# Designing a nanobody against an anti-sigma factor antagonist

The target was an anti-sigma factor antagonist from a Phycisphaerae bacterium.

Target sequence: MNLQDYENENGPVKRIEIDGEKATVTLSNDIDMDCSPDVRVALQVLIQRKIPVIHIDLREVPHMDSSGLATLIEALQRIKRYKGKLVLYGLQNRVKSVFEIAKLTDIFEIK

Starting nanobody, numbered sequentially along the chain: DVQLVESGGGLVQPGGSLRLSCAASESLTVRDVMAWYRQGPGEQRELVAVITGHGLRVYADSVKGRFTISRDNAKNMVYLLMSNLRPEDTAVYYCNRLGHSPWGQGTQVTVSS

The predicted pose of the binder on its target:
Amino acid sequence: MNLQDYENENGPVKRIEIDGEKATVTLSNDIDMDCSPDVRVALQVLIQRKIPVIHIDLREVPHMDSSGLATLIEALQRIKRYKGKLVLYGLQNRVKSVFEIAKLTDIFEIK
Amino acid sequence: DVQLVESGGGLVQPGGSLRLSCAASESLTVRDVMAWYRQGPGEQRELVAVITGHGLRVYADSVKGRFTISRDNAKNMVYLLMSNLRPEDTAVYYCNRLGHSPWGQGTQVTVSS
Repeated sequence: MNLQDYENENGPVKRIEIDGEKATVTLSNDIDMDCSPDVRVALQVLIQRKIPVIHIDLREVPHMDSSGLATLIEALQRIKRYKGKLVLYGLQNRVKSVFEIAKLTDIFEIK
Repeated sequence: DVQLVESGGGLVQPGGSLRLSCAASESLTVRDVMAWYRQGPGEQRELVAVITGHGLRVYADSVKGRFTISRDNAKNMVYLLMSNLRPEDTAVYYCNRLGHSPWGQGTQVTVSS
């Protein structure tokens, strides 16, 4: 499967930028049951390519529910299997609280 | 169970074009990730293209730049526009939700001089 640089201002996966060893996935909108399948597909393609470092930019994500969290947990588990790195950054306060309640703040690398 | 009926295959010469259609018996929603697969003679079925509910498109390296997947949820349709066809694109093409079974009958595409 092949995923090149991608941009869609209106979708939950707003941008994907691939620079050799690093990919950055910029997310937007609430990441819920309607949007998490898009995020899962984007991450699965990067994981299949075994991209060493995957950054997820959450600055434009105002809310995330259990389906969004499950998507990120699944991605982290798969990335760890090839010794890759997953970094989340730009968490808004509401999303950060969801991570804290779910006991995920020490599991993810958050910046 | 969702029924998926593929159509639009045929015999074309190298460099030709075809548009495949996939009709779903139930409503397609933004939660449905749709895909086209193909199976060539003596080969295993392989993923060709994926489209998410919000329009993320992913292609196999062998078809990128030549094939375009699209969908129309209002009509419960998924399409595959194939251009600049090559003999190695010869296969039965199948439409499905990504990772689901069962499979439909498929539609045969044959690219030959």

All structures and effects on binding described here were computed, not measured.

## Candidate 1: G53T

The CDR2 mutation G53T was predicted to destabilize the complex severely. The binder's Gly53 had only grazed Asp38 on a target helix, and with threonine there, no reliable binding pose emerged. Glycine fits tight spaces and permits unusual backbone angles, so a side chain may have crowded the helix or distorted the loop.

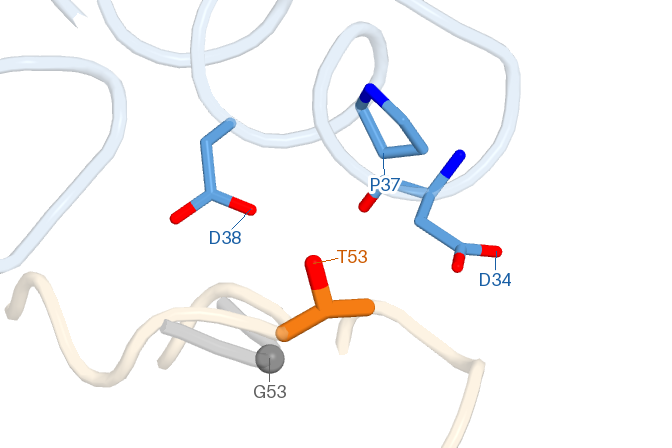
G53T laid onto the parent's pose near target Asp34, Pro37 and Asp38, with the old residue in gray, the new one in orange and the target's residues in blue. Only one of the repeated predictions is pictured each time, with dashes for its possible hydrogen bonds; the description keeps to bonds found in a majority of the models.

## Candidate 2: T29S

With T29S in CDR1, the predicted stability of the complex was essentially unchanged. Neither threonine nor serine made lasting contact with the target, so the lost methyl group apparently mattered little. The parent sequence kept Thr29.

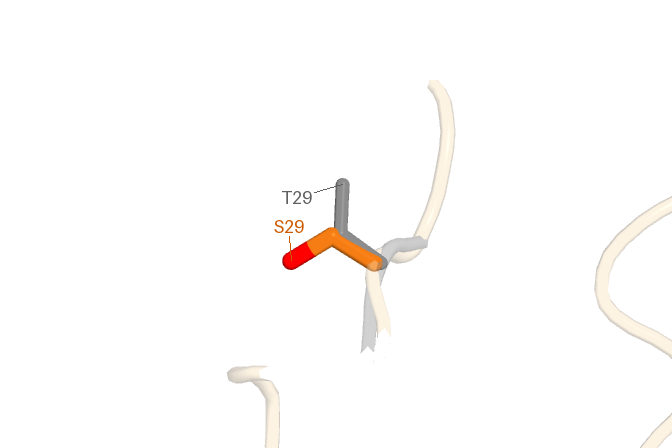
T29S, with no target residue close enough to be drawn.

## Candidate 3: H54Y

H54Y, in CDR2, was predicted to stabilize the complex. The binder's His54 had packed against the target's Pro12, Cys35 and Asp38, with backbone hydrogen bonds to Asn8 and Asp38. Tyrosine kept all of these and also reached Gly11, though it gave up a further hydrogen bond to Asp38. The larger ring probably covered the target's Gly11–Pro12 loop well enough to outweigh that loss. This candidate became the parent sequence.

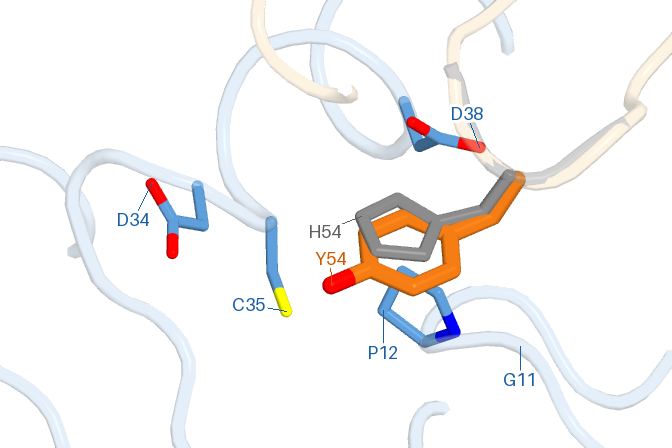
H54Y beside target Gly11, Pro12, Asp34, Cys35 and Asp38.

## Candidate 4: Y54I

Placing isoleucine at the same position, Y54I, was predicted to destabilize the complex greatly. Tyrosine had lain against the target's Gly11, Pro12, Cys35 and Asp38, whereas the isoleucine variant could not be placed with confidence. Both histidine and tyrosine offer a flat ring, which suggests that this site needed that shape more than a branched, greasy side chain.

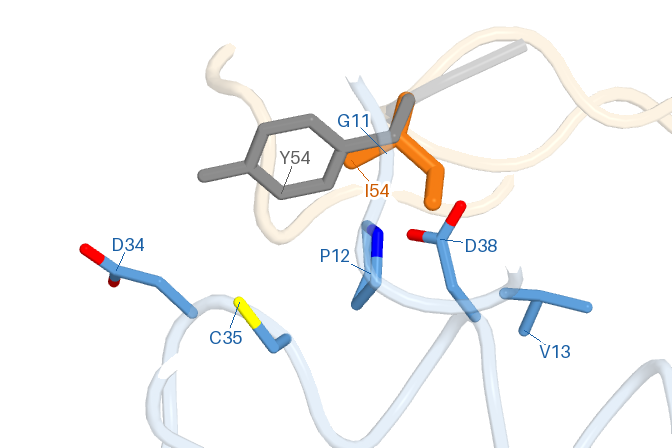
Y54I laid onto the parent's pose, with target Gly11, Pro12, Val13, Asp34, Cys35 and Asp38.

## Candidate 5: V50W

A large predicted destabilization followed V50W in CDR2. The binder's Val50 had sat just within reach of the target's Met1 and Val41, and tryptophan left the complex without a dependable pose. Such light contact did not necessarily mean spare room, and the bulky indole probably could not fit between the two proteins.

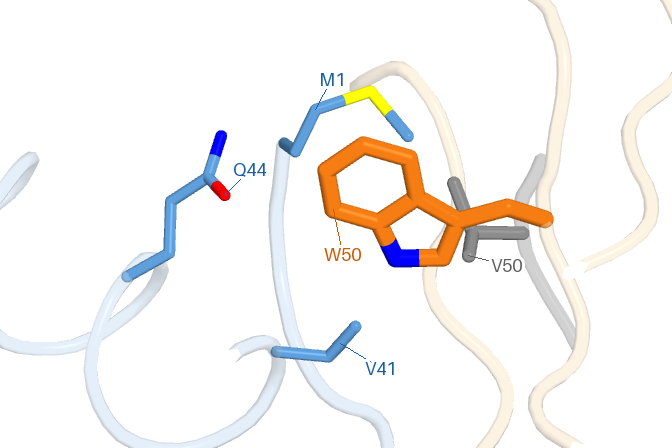
V50W near target Met1, Val41 and Gln44.

## Candidate 6: H100G

The CDR3 mutation H100G was predicted to stabilize the complex. Neither residue touched the target consistently, so the contacts did not explain the gain. Glycine may have let the loop settle into a more favorable shape. Gly100 joined Tyr54 in the parent sequence.

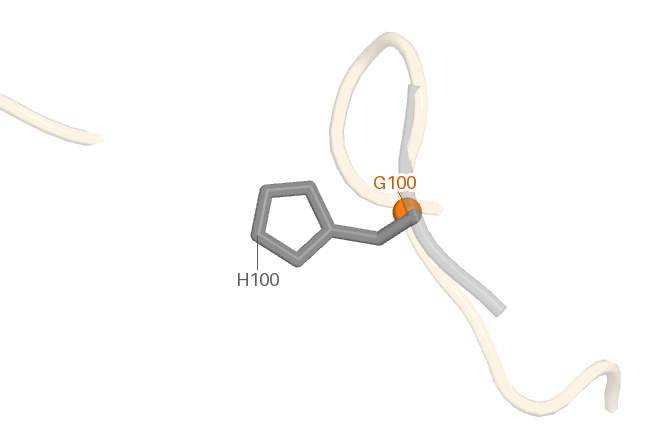
H100G, with no target residue near enough to appear.

## Candidate 7: G55S and R57H

Together, the CDR2 mutations G55S and R57H were predicted to destabilize the complex strongly. Serine brushed the target's Tyr6 and Asp38 just as glycine had, while histidine gained a faint contact with Leu3 where arginine had made no stable one. These small differences did not account for the result. Losing a flexible glycine may have strained the loop, but neither mutation was tested alone.

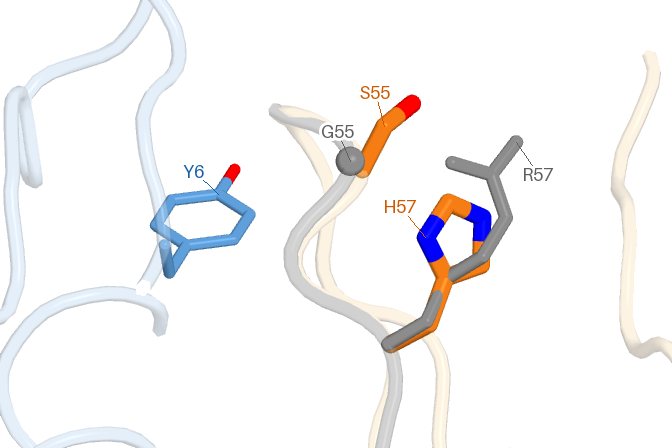
G55S and R57H, shown with target Tyr6.

## Candidate 8: Y54H

Restoring the original histidine with Y54H was predicted to destabilize the complex. It recovered the extra hydrogen bond to the target's Asp38 but no longer reached Gly11, and elsewhere the binder's Lys64 lost its packing against target Asn2. This mirrored candidate 3 and supported the idea that broader ring packing was worth more here than that hydrogen bond. Tyr54 stayed.

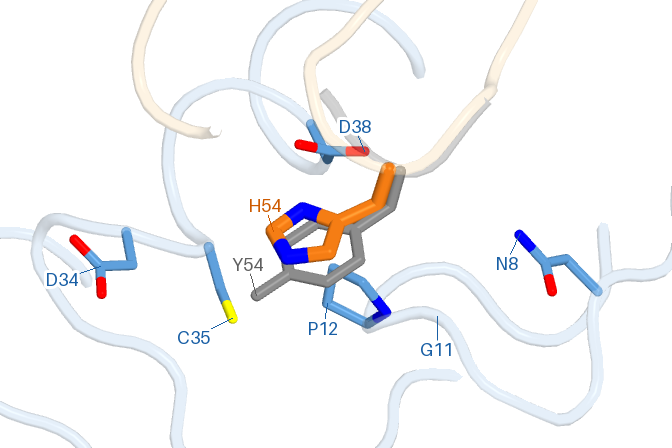
Y54H among target Asn8, Gly11, Pro12, Asp34, Cys35 and Asp38.

## Candidate 9: Y59W

Y59W, in CDR2, left the complex about as stable as before in the prediction. The binder's Tyr59 had formed a backbone-to-backbone hydrogen bond with the target's Asn2. Tryptophan preserved it and added packing against Gln4, to no clear benefit. A bond between main chains can survive a change of side chain, which may explain the tolerance. The parent sequence retained tyrosine.

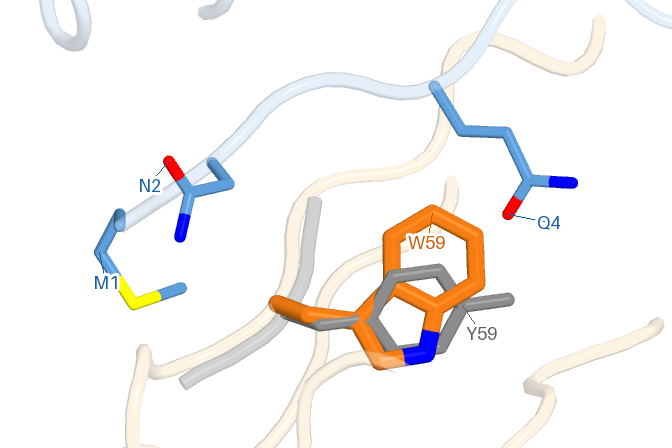
Y59W beside target Met1, Asn2 and Gln4.

## Candidate 10: R31I and Y59F

Combining R31I in CDR1 with Y59F in CDR2 was predicted to destabilize the complex sharply. The binder's Arg31 had packed against Met33 and Asp34 in a target loop and formed a salt bridge with Asp34. Isoleucine, shorter and uncharged, kept only the packing with Asp34. Phe59 still made the backbone bond to target Asn2. The lost charge pair was therefore the likelier cause, although the two mutations were not separated.

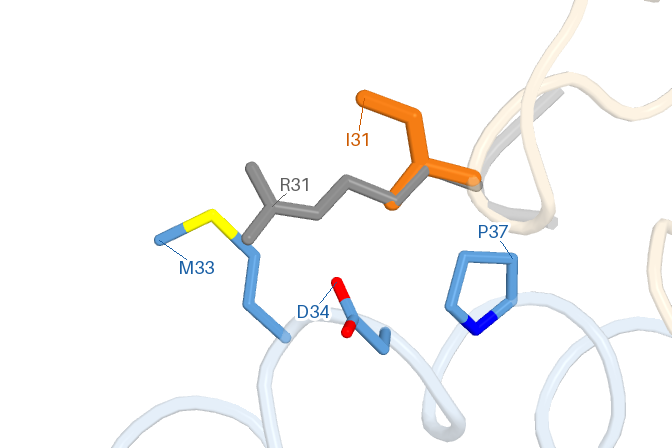
R31I near target Met33, Asp34 and Pro37.

## Candidate 11: V33W

For V33W in CDR1, the prediction was a heavily destabilized complex. The binder's Val33 had nestled against Pro37 and Val41, a nonpolar patch on the target helix. With tryptophan, no credible pose was found. Valine apparently filled the available space already, and a much larger side chain would probably have pushed the helix away.

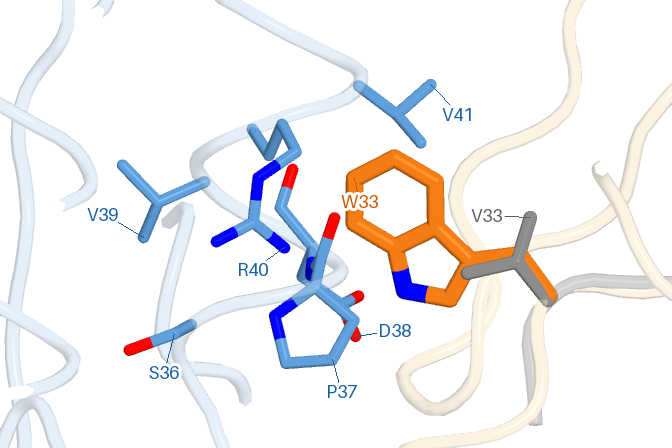
V33W laid onto the parent's pose, with target Ser36, Pro37, Asp38, Val39, Arg40 and Val41.

## Candidate 12: V30S

V30S, also in CDR1, was predicted to destabilize the complex. Valine had packed against the target's Asp34, while serine only skimmed Asp34 and Asp38. Although a hydroxyl can hydrogen-bond to aspartate, no such bond appeared. The smaller residue seems to have surrendered packing without gaining anything in exchange.

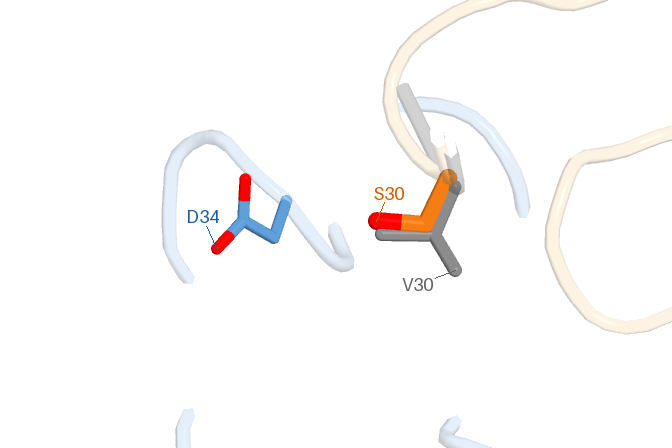
V30S next to target Asp34.

## Candidate 13: D32N and G99N

The pairing of D32N in CDR1 with G99N in CDR3 was predicted to stabilize the complex. Neither position held a persistent contact with the target before or after, so any explanation remained tentative. Removing the binder's negative charge at position 32 could have eased repulsion from the target's Asp34 and Asp38, or Asn99 could have altered the shape of CDR3. Neither could be credited alone, and both were carried into the parent sequence.

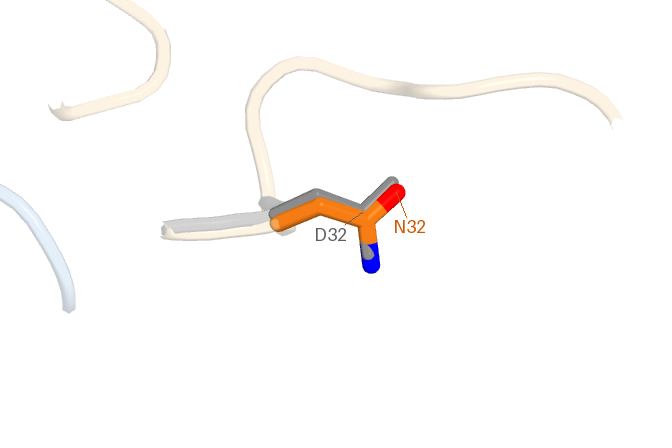
D32N, with no target residue within drawing range.

## Candidate 14: L56M

The CDR2 mutation L56M made no appreciable difference to the predicted stability of the complex. Leucine had packed against the target's Tyr6, Val41 and Ala42. Methionine kept Tyr6 and Ala42 but traded Val41 for Val13, while the binder's Lys64 lost contact with target Gln4. This hydrophobic patch seemed to accept either medium-sized nonpolar side chain, and Leu56 remained in place.

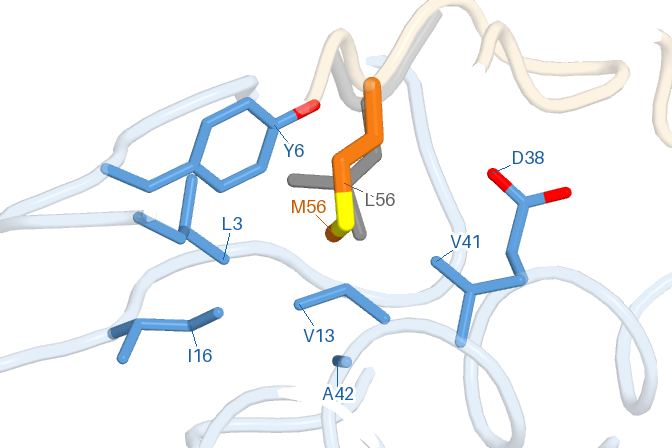
L56M surrounded by target Leu3, Tyr6, Val13, Ile16, Asp38, Val41 and Ala42.

## Candidate 15: R31H and L98M

Introducing R31H in CDR1 alongside L98M in CDR3 was predicted to destabilize the complex markedly. Histidine still packed against the target's Asp34, but it replaced arginine's salt bridge with a hydrogen bond and did not reach Met33. Methionine lost the slight contact that Leu98 had made with target Val41. As in candidate 10, a short, largely neutral residue looked like a poor substitute for Arg31, though the second mutation may have contributed.

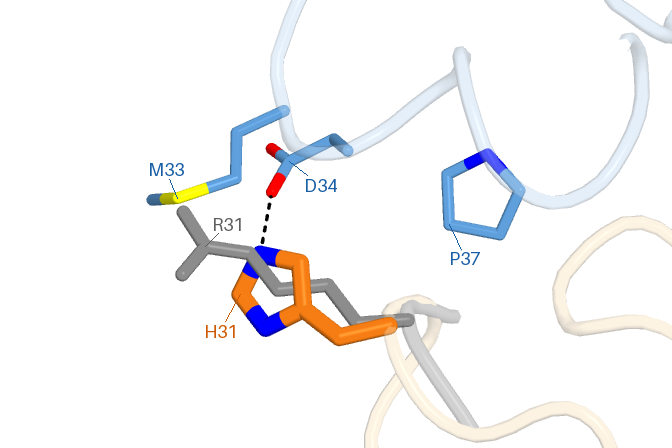
R31H with target Met33, Asp34 and Pro37.

## Candidate 16: G53L

G53L, in CDR2, was predicted to destabilize the complex to a large degree. Where glycine had lightly touched the target's Asp38, leucine lightly touched both Asp34 and Asp38. Meanwhile, the binder's Val30 lost its packing against Asp34, and Arg31 lost its packing against Met33 and Asp34. Taken with G53T, this suggested that there was little room for a side chain here, and that leucine dislodged the neighboring CDR1.

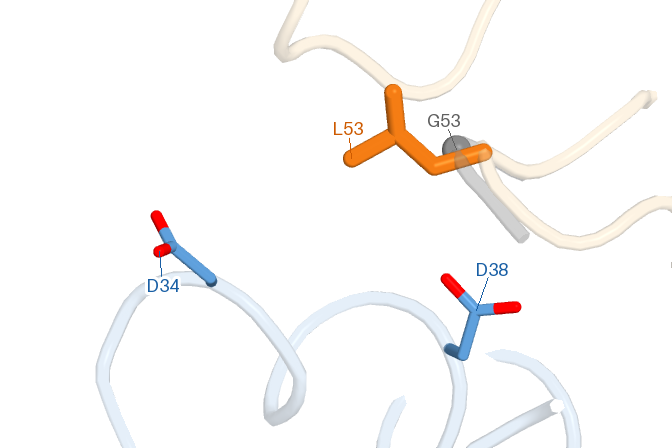
G53L near target Asp34 and Asp38.

## Candidate 17: L98I

The conservative CDR3 mutation L98I was predicted to destabilize the complex. Leucine had just reached the target's Val41, whereas isoleucine, which branches closer to the backbone, made no regular contact. Methionine had lost the same contact in candidate 15. So faint an interaction may not be the whole explanation, and leucine might also have supported the loop's shape. Leu98 was kept.

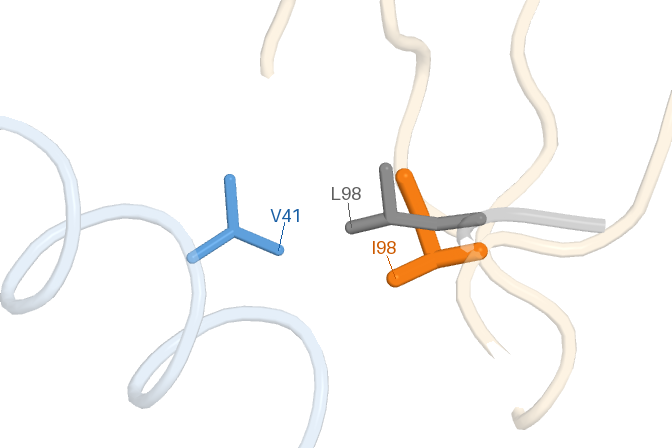
L98I beside target Val41.

## What the predictions favor for this target

The best design was candidate 13, which carried D32N, H54Y, G99N and H100G. It had a confidently modelled interface and was predicted to form a far more stable complex than the starting nanobody.

Final sequence: DVQLVESGGGLVQPGGSLRLSCAASESLTVRNVMAWYRQGPGEQRELVAVITGYGLRVYADSVKGRFTISRDNAKNMVYLLMSNLRPEDTAVYYCNRLNGSPWGQGTQVTVSS

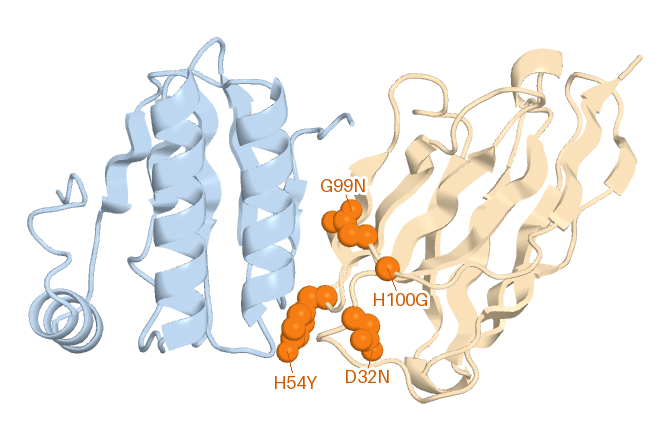
The whole final complex, with the target in pale blue, the binder in pale orange and the side chains that differ from the start as orange spheres.

The predictions favor a binder that grips the target helix around Asp38 and Val41, along with the nearby loops. In CDR2, that means an aromatic ring at position 54, preferably tyrosine, against the target's Gly11, Pro12 and Cys35, and leucine or methionine at 56 against Tyr6 and Ala42. In CDR1, they favor a compact nonpolar residue at 33 for the target's Pro37 and Val41, valine over serine at 30, and probably arginine at 31 to pair with Asp34.

The binder's Thr52 hydrogen-bonded to target Asp38, while Leu47, Val58, Asp61 and Lys64 held the target's N-terminal stretch, but none of these was varied. Position 59 bonded to that stretch through its backbone and accepted tyrosine or tryptophan. Away from direct contact, the predictions favor Gly100 and the Asn32–Asn99 pair.

They argue against adding a side chain at binder position 53, placing tryptophan at 33 or 50, putting isoleucine at 54 or 98, and combining G55S with R57H. Above all, they favor keeping the tightly fitted positions small and the charged partner for the target's Asp34 in place.